The starting design is a 122-residue nanobody, and its target is a HicB-like antitoxin domain-containing protein from the Parcubacteria group. Modelling finds no reliable position for this binder on the target, so it begins without a defined interface. Every structure here is computed, and each stated effect on binding comes from a calculated interface score rather than an experiment.

Target sequence: MKALWYSVSTIMKIPMLEINIPLFIIREGKAFVAYTPALDLSTAGKTRKEAEKRFSQAVQIFFEETIKRGTLASALLDLGWQKTNRVWMPPIVVSNEMKSLTLHA

Starting nanobody: QVQLVESGGGSAQPGGSLRLSCAVSGSDDIILYMGWFRQAPGKQRELVARIIMPLEIINYADSVKGRFTISRDNGWNTVYLQSNSLKPEDSAVYYCNVQLYDEDEKESYDYWGQGTQVTVSS

This is the structural model for those sequences.
């Protein structure tokens, strides 16, 4: 069994390039949902903090699993990420608006 | 041609430090990750540390957590491994590794350096 990417969670203070992905916090009844369209990924918690903590964990799992499977590049491309000068750029939310719609049944 | 040039290996006393560097050149392909593996005689090659683009998620082997720090330059042309509190069991050949995505072939490829020896005296 090759365990090339298995490591216990690591907490490191690292000088990082700031990479932003959109995060929406949605109240659903008594729960809080953290969602990003950049990865089409959501998590929930009883509090906003719990939902965000689980969100960070889920993002880490997404990258670890796609590397393990050899599918990282294809997954990002399918989600609308773009290459720019050797750096991946996520899809960008350009607006968040309330719209009035008329629907007919 | 993709070229990985390692430097900074050598000998250290227990408790000492070494800083490994790996310069990556010869390709404009998208970087998926950069990192370091090591192999001691009679053992399998094992992950030491890796930075995963695009969110710079870092993995460390349990055996090096708190002692080793991986970093990179701003242009993603060089990856570093600051190795502190060295132990005799850290003695191994250390290999730089990068995975690049070839957009034309729609394939990801791992590239490996030649390896640099780290020896910690007992």
């Amino acid at each position: 069994m090759k365990a090339l990417w298995y490591s216990v969670s690591t907490i490191m203070k690292i000088p990082m390039l700031e990479i932003n992905i959109p995060l929406f916090i949605i109240r659903e009844g008594k729960a809080f949902v953290a969602y990003t369209p950049a990865l089409d990924l959501s998590t929930a918690g009883k509090t906003r903090k719990e939902a965000e903590k689980r969100f960070s964990q889920a993002v880490q799992i997404f990258f670890e699993e796609t590397i393990k499977r050899g599918t990282l590049a294809s997954a990002l491309l399918d989600l609308g990420w773009q290459k720019t000068n050797r750096v991946w750029m996520p899809p960008i939310v350009v607006s968040n608006e309330m719209k009035s719609l008329t629907l007919h049944a | 041609q993709v070229q990985l040039v390692e430097s900074g290996g050598g000998s250290a006393q227990p408790g000492g430090s070494l800083r490994l560097s790996c310069a990556v050149s010869g390709s404009d392909d998208i970087i998926l990750y950069m990192g370091w593996f090591r192999q001691a005689p009679g053992k399998q090659r094992e992950l030491v540390a890796r930075i995963i683009m695009p969110l710079e998620i870092i993995n460390y082997a349990d055996s090096v957590k708190g002692r080793f720090t991986i970093s990179r330059d701003n242009g993603w042309n060089t990856v570093y491994l600051q190795s502190n509190s060295l132990k005799p069991e850290d003695s191994a050949v250390y290999y730089c590794n990068v995975q690049l995505y070839d957009e034309d072939e729609k394939e990801s490829y791992d590239y490996w350096g030649q390896g640099t020896q780290v020896t910690v005296s007992s």

Residues are numbered sequentially along each chain, not by an antibody scheme. Every swap is in the binder, and each mutant is built on and compared with the current lead, initially the starting design.

## Mutant 1: positions 33 and 52

Y33→L + I52→M is inferior by the score. CDR1 loses an aromatic ring and CDR2 gains a flexible side chain, but neither design docks convincingly, so contacts offer no explanation.

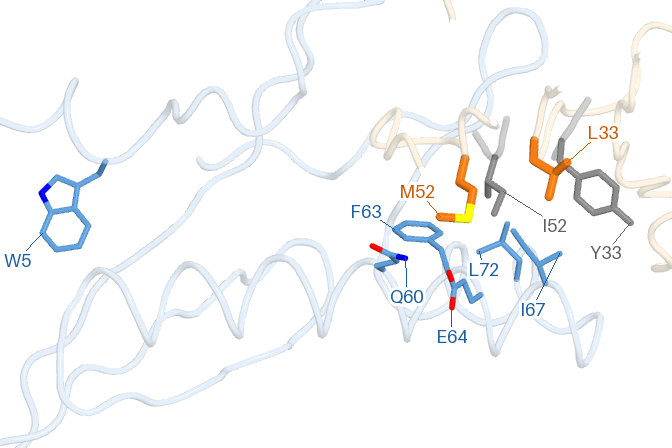
Y33→L + I52→M near target F63, E64 and I67, with old side chains in gray, new ones in orange and target residues in blue. The close-ups each come from a single predicted structure, whose polar contacts are dashed; the text goes by what most predictions agree on, which may be fewer bonds.

## Mutant 2: positions 32, 52 and 104

L32→Y + I52→L + D104→E underperforms in silico. The CDR2 and CDR3 swaps are conservative, while CDR1 gains a bulky ring. The placement remains uncertain and the cause unknown.

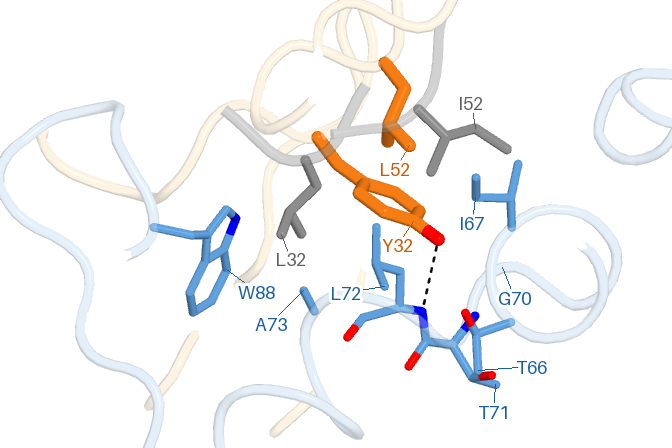
L32→Y + I52→L with target I67, L72, A73 and W88.

## Mutant 3: positions 28, 32 and 54

D28→Q + L32→W + P54→I is predicted to diminish binding. CDR1 trades charge for bulk and CDR2 loses proline's backbone constraint, with no dependable interface to show which matters.

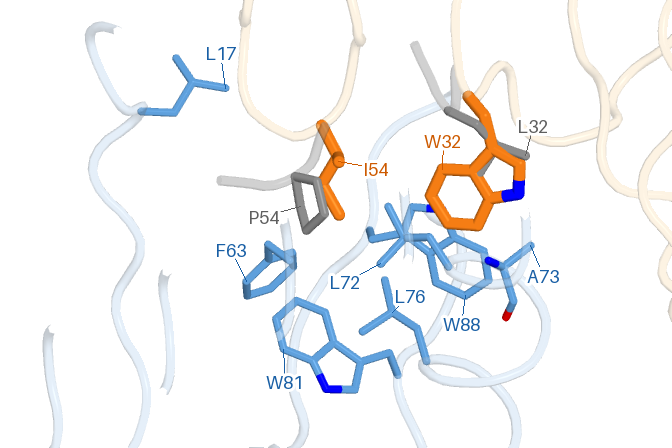
L32→W + P54→I with target F63, L72, W81 and W88.

## Mutant 4: positions 100 and 101

With L100→E + Y101→T, predicted affinity is lower. Both swaps remove hydrophobic surface from CDR3, though neither can be tied to a trustworthy contact.

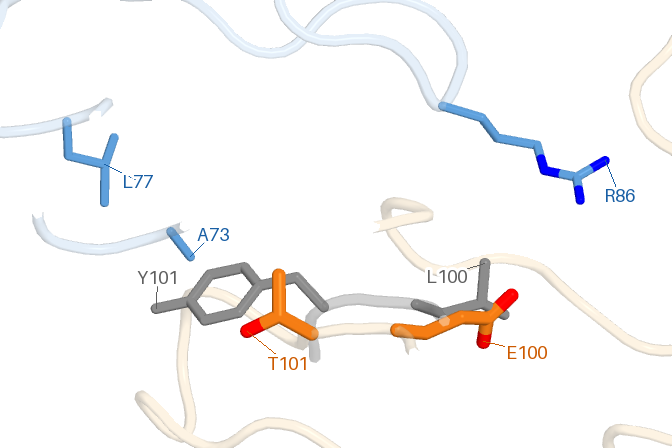
L100→E + Y101→T with target A73, L77 and R86.

## Mutant 5: position 59

N59→L is about level by the score. Replacing this CDR2 amide with a hydrocarbon leaves the binding mode unresolved, and the swap is not kept.

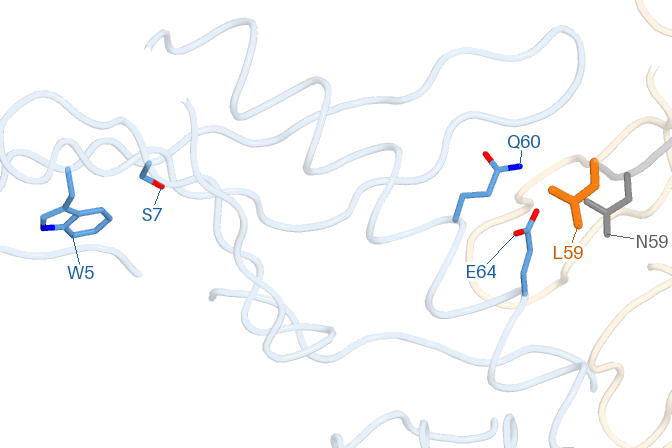
N59→L with target W5, Q60 and E64.

## Mutant 6: positions 27, 50 and 101

S27→Q + R50→Y + Y101→F underperforms in silico. CDR1 gains a longer polar group, CDR2 loses a positive charge and CDR3 a hydroxyl. The modelled complex is too uncertain to explain the drop.

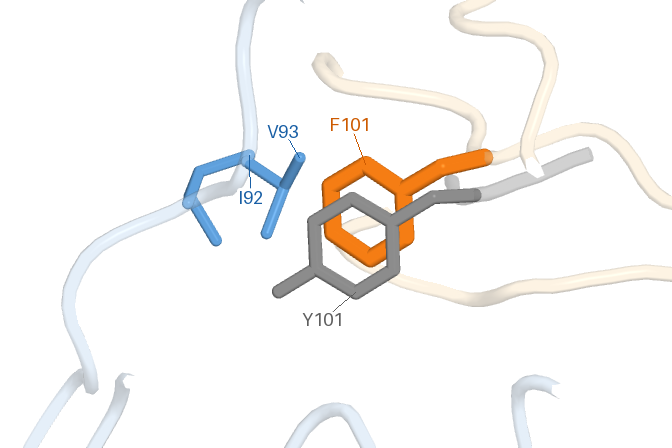
Y101→F near target I92 and V93, with the earlier binder overlaid on the mutant's pose.

## Mutant 7: positions 54 and 59

Predicted affinity is lower for P54→I + N59→D, which removes the CDR2 proline and adds a negative charge nearby. There are still no firm contacts to interpret.

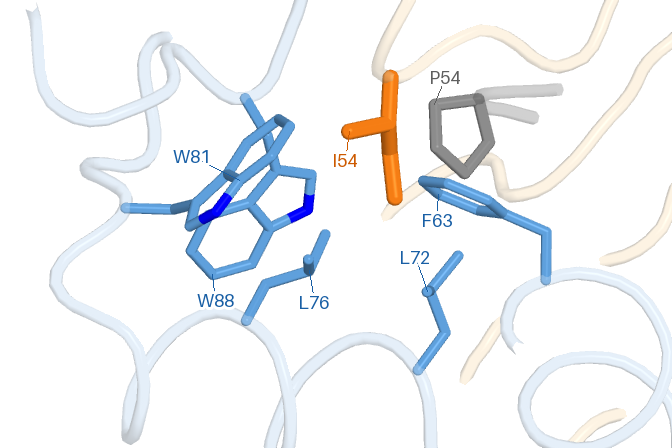
P54→I with target F63, L76, W81 and W88.

## Mutant 8: positions 31, 55 and 101

I31→L + L55→T + Y101→L is inferior by the score. CDR1 changes only in branching, while CDR2 and CDR3 receive smaller side chains. Docking stays ambiguous, as does the reason.

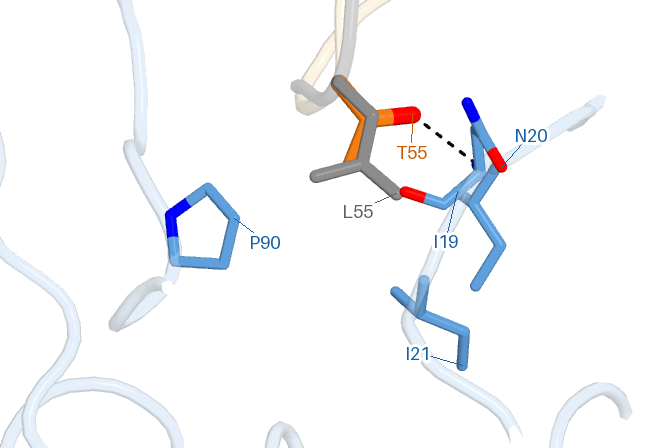
L55→T near target I19, N20 and I21, with the earlier binder overlaid on the mutant's pose.

## Mutant 9: positions 28, 29 and 50

D28→Y + D29→G + R50→F is predicted to diminish binding. Exchanging charges in CDR1 and CDR2 for aromatic rings and a glycine yields no credible pose, and the starting design remains the current lead.

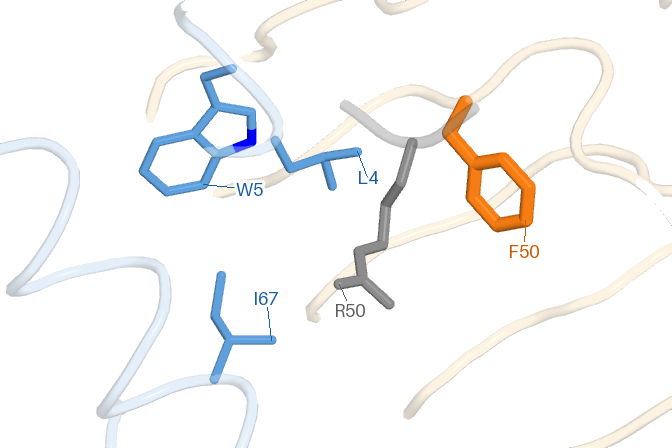
R50→F with target L4, W5 and I67.

## Mutant 10: positions 57 and 59

I57→L + N59→Q outperforms the starting design in silico and becomes the current lead. A well-defined complex now appears. In CDR2, the binder's L57 rests against target F63, and its Q59 grazes target E64, both on a helix. Binder I52, P54 and L55 also gather around F63.

Leucine branches farther from the backbone than isoleucine and may fit this aromatic surface better, while glutamine gives an amide longer reach. The swaps arrive together, so neither can take sole credit.

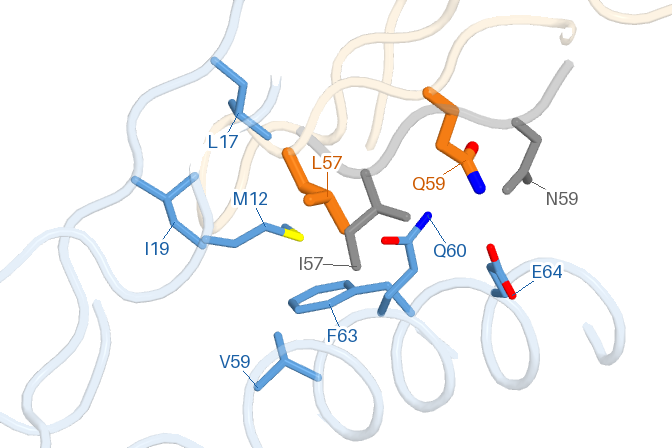
I57→L + N59→Q with target V59, Q60, F63 and E64.

## Mutant 11: positions 55 and 101

For L55→A + Y101→N, predicted affinity is lower. In the current lead, binder L55 lies against target I21, F63 and W81, and binder Y101 against target A73, L77 and K83. The smaller replacements probably cover these largely nonpolar surfaces poorly, and the pose becomes unreliable.

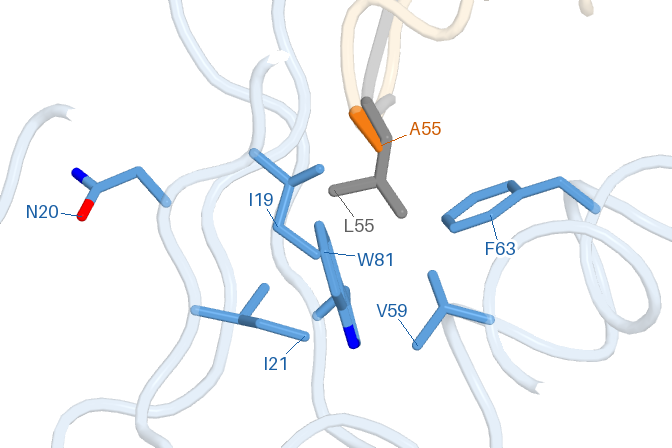
L55→A with target I19, I21, F63 and W81.

## Mutant 12: positions 52 and 57

I52→L + L57→I is far inferior by the score. Binder I52 touches target F63 and I67 in the current lead, and binder L57 also meets F63, but the mutant has no settled position. Both swaps merely exchange isomers, and one undoes a recent change, suggesting that shape around F63 matters beyond hydrophobicity.

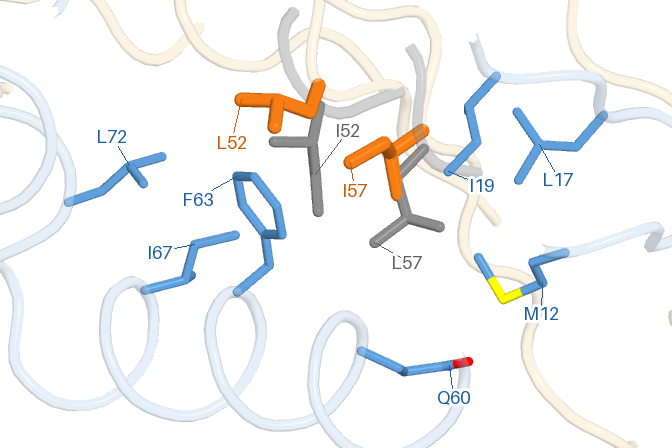
I52→L + L57→I near target Q60, F63 and I67, with the mutant overlaid on the current lead's pose.

## Mutant 13: positions 50, 53 and 54

R50→I + M53→W + P54→V is predicted to diminish binding sharply. Before these CDR2 swaps, binder R50 only brushes target I67, M53 lies on target V87 and W88, and P54 nestles among target F63, L76, W81 and W88. Afterwards no dependable pose remains. Tryptophan may crowd the target strand, or the loop may need proline's rigidity. The latter would fit mutants 3 and 7, but position 54 never changes alone.

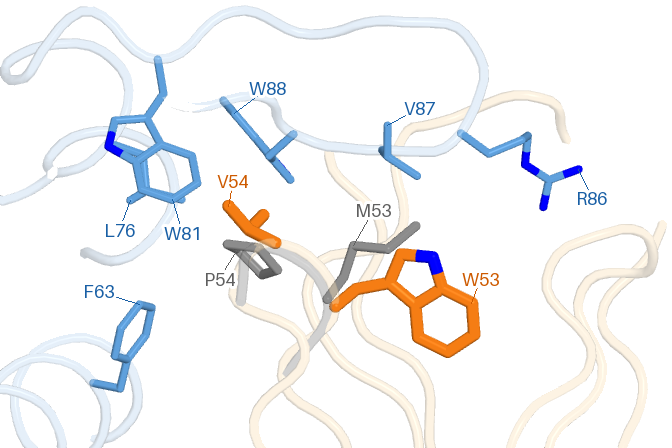
M53→W + P54→V near target F63, W81, V87 and W88, with the mutant overlaid on the current lead's pose.

## Mutant 14: position 32

L32→N is far superior by the score and becomes the current lead. The old CDR1 leucine contacts target L72, A73 and W88. Asparagine keeps the contact with L72, gives up A73 and forms a hydrogen bond to W88. Elsewhere, the backbone of binder I31 now hydrogen-bonds to that of target R86, and the backbone of framework G75 also bonds to R86. Binder Y101 and E103 cease packing against target K83, although E103 has a salt bridge to it.

This lone swap accounts for the gain. A compact amide plausibly anchors CDR1 and lets it settle against the target strand. Bulky aromatics here accompanied losses in mutants 2 and 3, which is compatible with that reading, although neither was isolated.

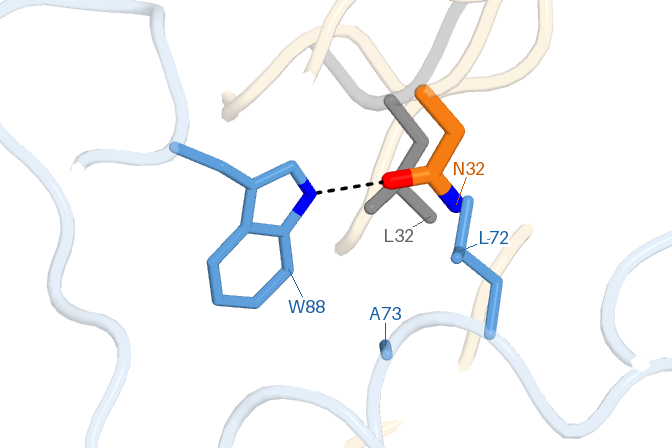
L32→N with target L72, A73 and W88.

## Mutant 15: positions 55 and 108

Predicted affinity is much lower with L55→N + S108→V, and the defined pose is lost. Binder L55 had been seated among target I19, I21, F63 and W81, whereas S108 in CDR3 only skimmed target A73. An amide in that hydrophobic patch is the likelier cause, consistent with the threonine and alanine mutants, though all carry other swaps.

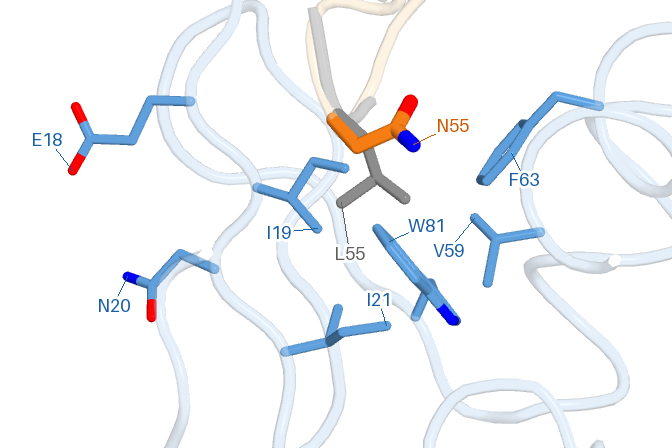
L55→N near target I19, I21, F63 and W81, with the mutant overlaid on the current lead's pose.

## Mutant 16: positions 31, 103 and 108

I31→V + E103→I + S108→P underperforms badly in silico and no longer docks reliably. Binder I31 had both packed and backbone-bonded with target R86, and valine could keep the bond but offers less surface. Isoleucine cannot reproduce the salt bridge from binder E103 to target K83. Proline may also distort CDR3 at a position only marginally touching target A73.

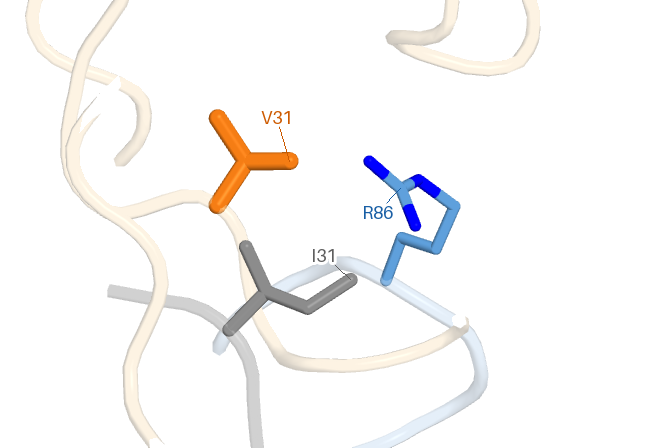
I31→V with target R86.

## Mutant 17: positions 57, 101 and 108

L57→Y + Y101→G + S108→A is predicted to diminish binding greatly, leaving the placement uncertain. Tyrosine may be too large where binder L57 meets target F63, and glycine removes the ring that binder Y101 lays on target A73, L77 and W88. Either seems a likelier cause than altering binder S108, with its faint contact to A73.

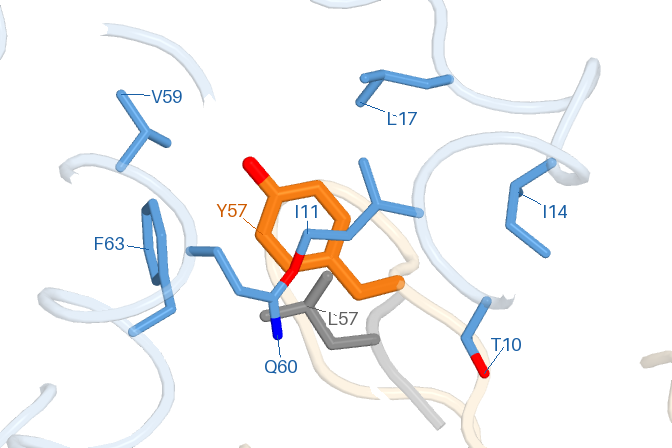
L57→Y with target L17, V59, Q60 and F63.

## Mutant 18: positions 52, 99 and 103

I52→M + Q99→N + E103→D is predicted to boost binding, and all three swaps are kept. Binder M52 retains isoleucine's contacts with target F63 and I67 and also reaches E64. Binder D103 preserves the salt bridge to target K83 and now packs against it. Position 99 in CDR3 has no persistent target contact before or after.

Elsewhere, binder P54 gains contact with target I19, framework N74 meets target M16, and the backbone of binder I58 hydrogen-bonds to target Q60. Packing is lost between binder I31, M53 and Y101 and target R86, V87 and L77, respectively. Flexible methionine may follow the helix better, but no swap is isolated, and I52→M also featured in the unfavorable mutant 1, on another background and alongside Y33→L.

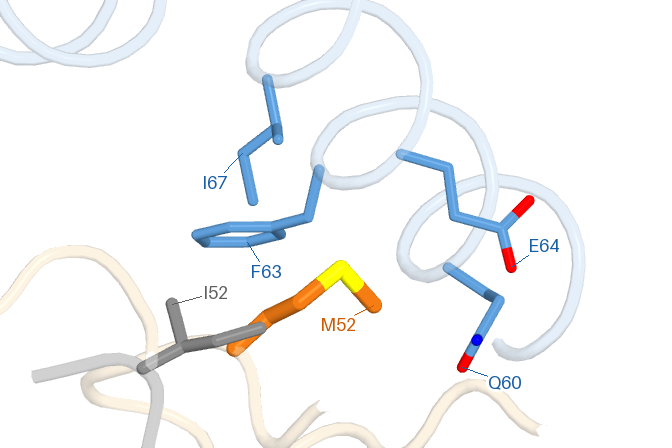
I52→M with target Q60, F63, E64 and I67.

## What the predictions favor

Mutant 18 is the best design overall, far superior to the start by the score and with a confidently modelled interface. It carries L32→N + I52→M + I57→L + N59→Q + Q99→N + E103→D.

Final nanobody: QVQLVESGGGSAQPGGSLRLSCAVSGSDDIINYMGWFRQAPGKQRELVARIMMPLELIQYADSVKGRFTISRDNGWNTVYLQSNSLKPEDSAVYYCNVNLYDDDEKESYDYWGQGTQVTVSS

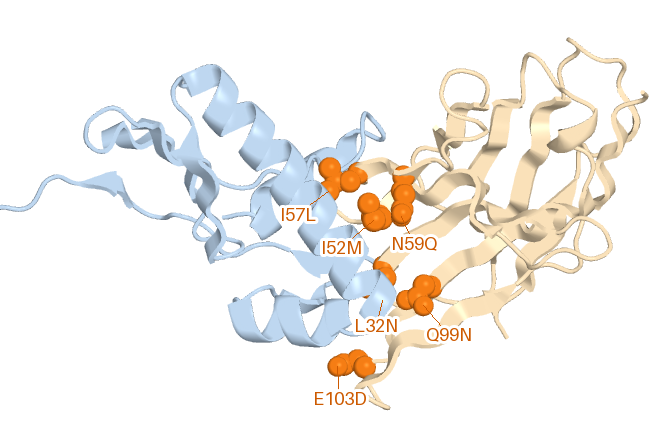
The whole final complex, with the target in pale blue, the binder in pale orange and side chains that differ from the start as orange spheres.

The predictions favor a closely fitted hydrophobic CDR2 around target F63. Binder M52 and L57 lie along the helix, P54 reaches target W81 and W88, and L55 covers target I19 and I21. Binder Q59 offers a neutral amide beside target E64, and Y33 of CDR1 rests on target I67.

Along the target's strands and connecting loop, the models favor hydrogen bonding alongside packing. The best-supported choice is a small amide at binder position 32, bonded to target W88. Binder I30 packs along this stretch, while the I31 backbone and framework G75, W76 and N77 bond to target R86. In CDR3, the favored features are an aromatic ring at 101 against target A73 and W88 and an acid at 103 facing target K83, which also lies close to the like-charged binder K106.

Changes to avoid, on the weaker evidence of combined swaps, are small or polar residues at binder 55, isoleucine or tyrosine at 57, bulky aromatics at 32, and loss of the proline at 54, the tyrosine at 101 or the negative charge at 103.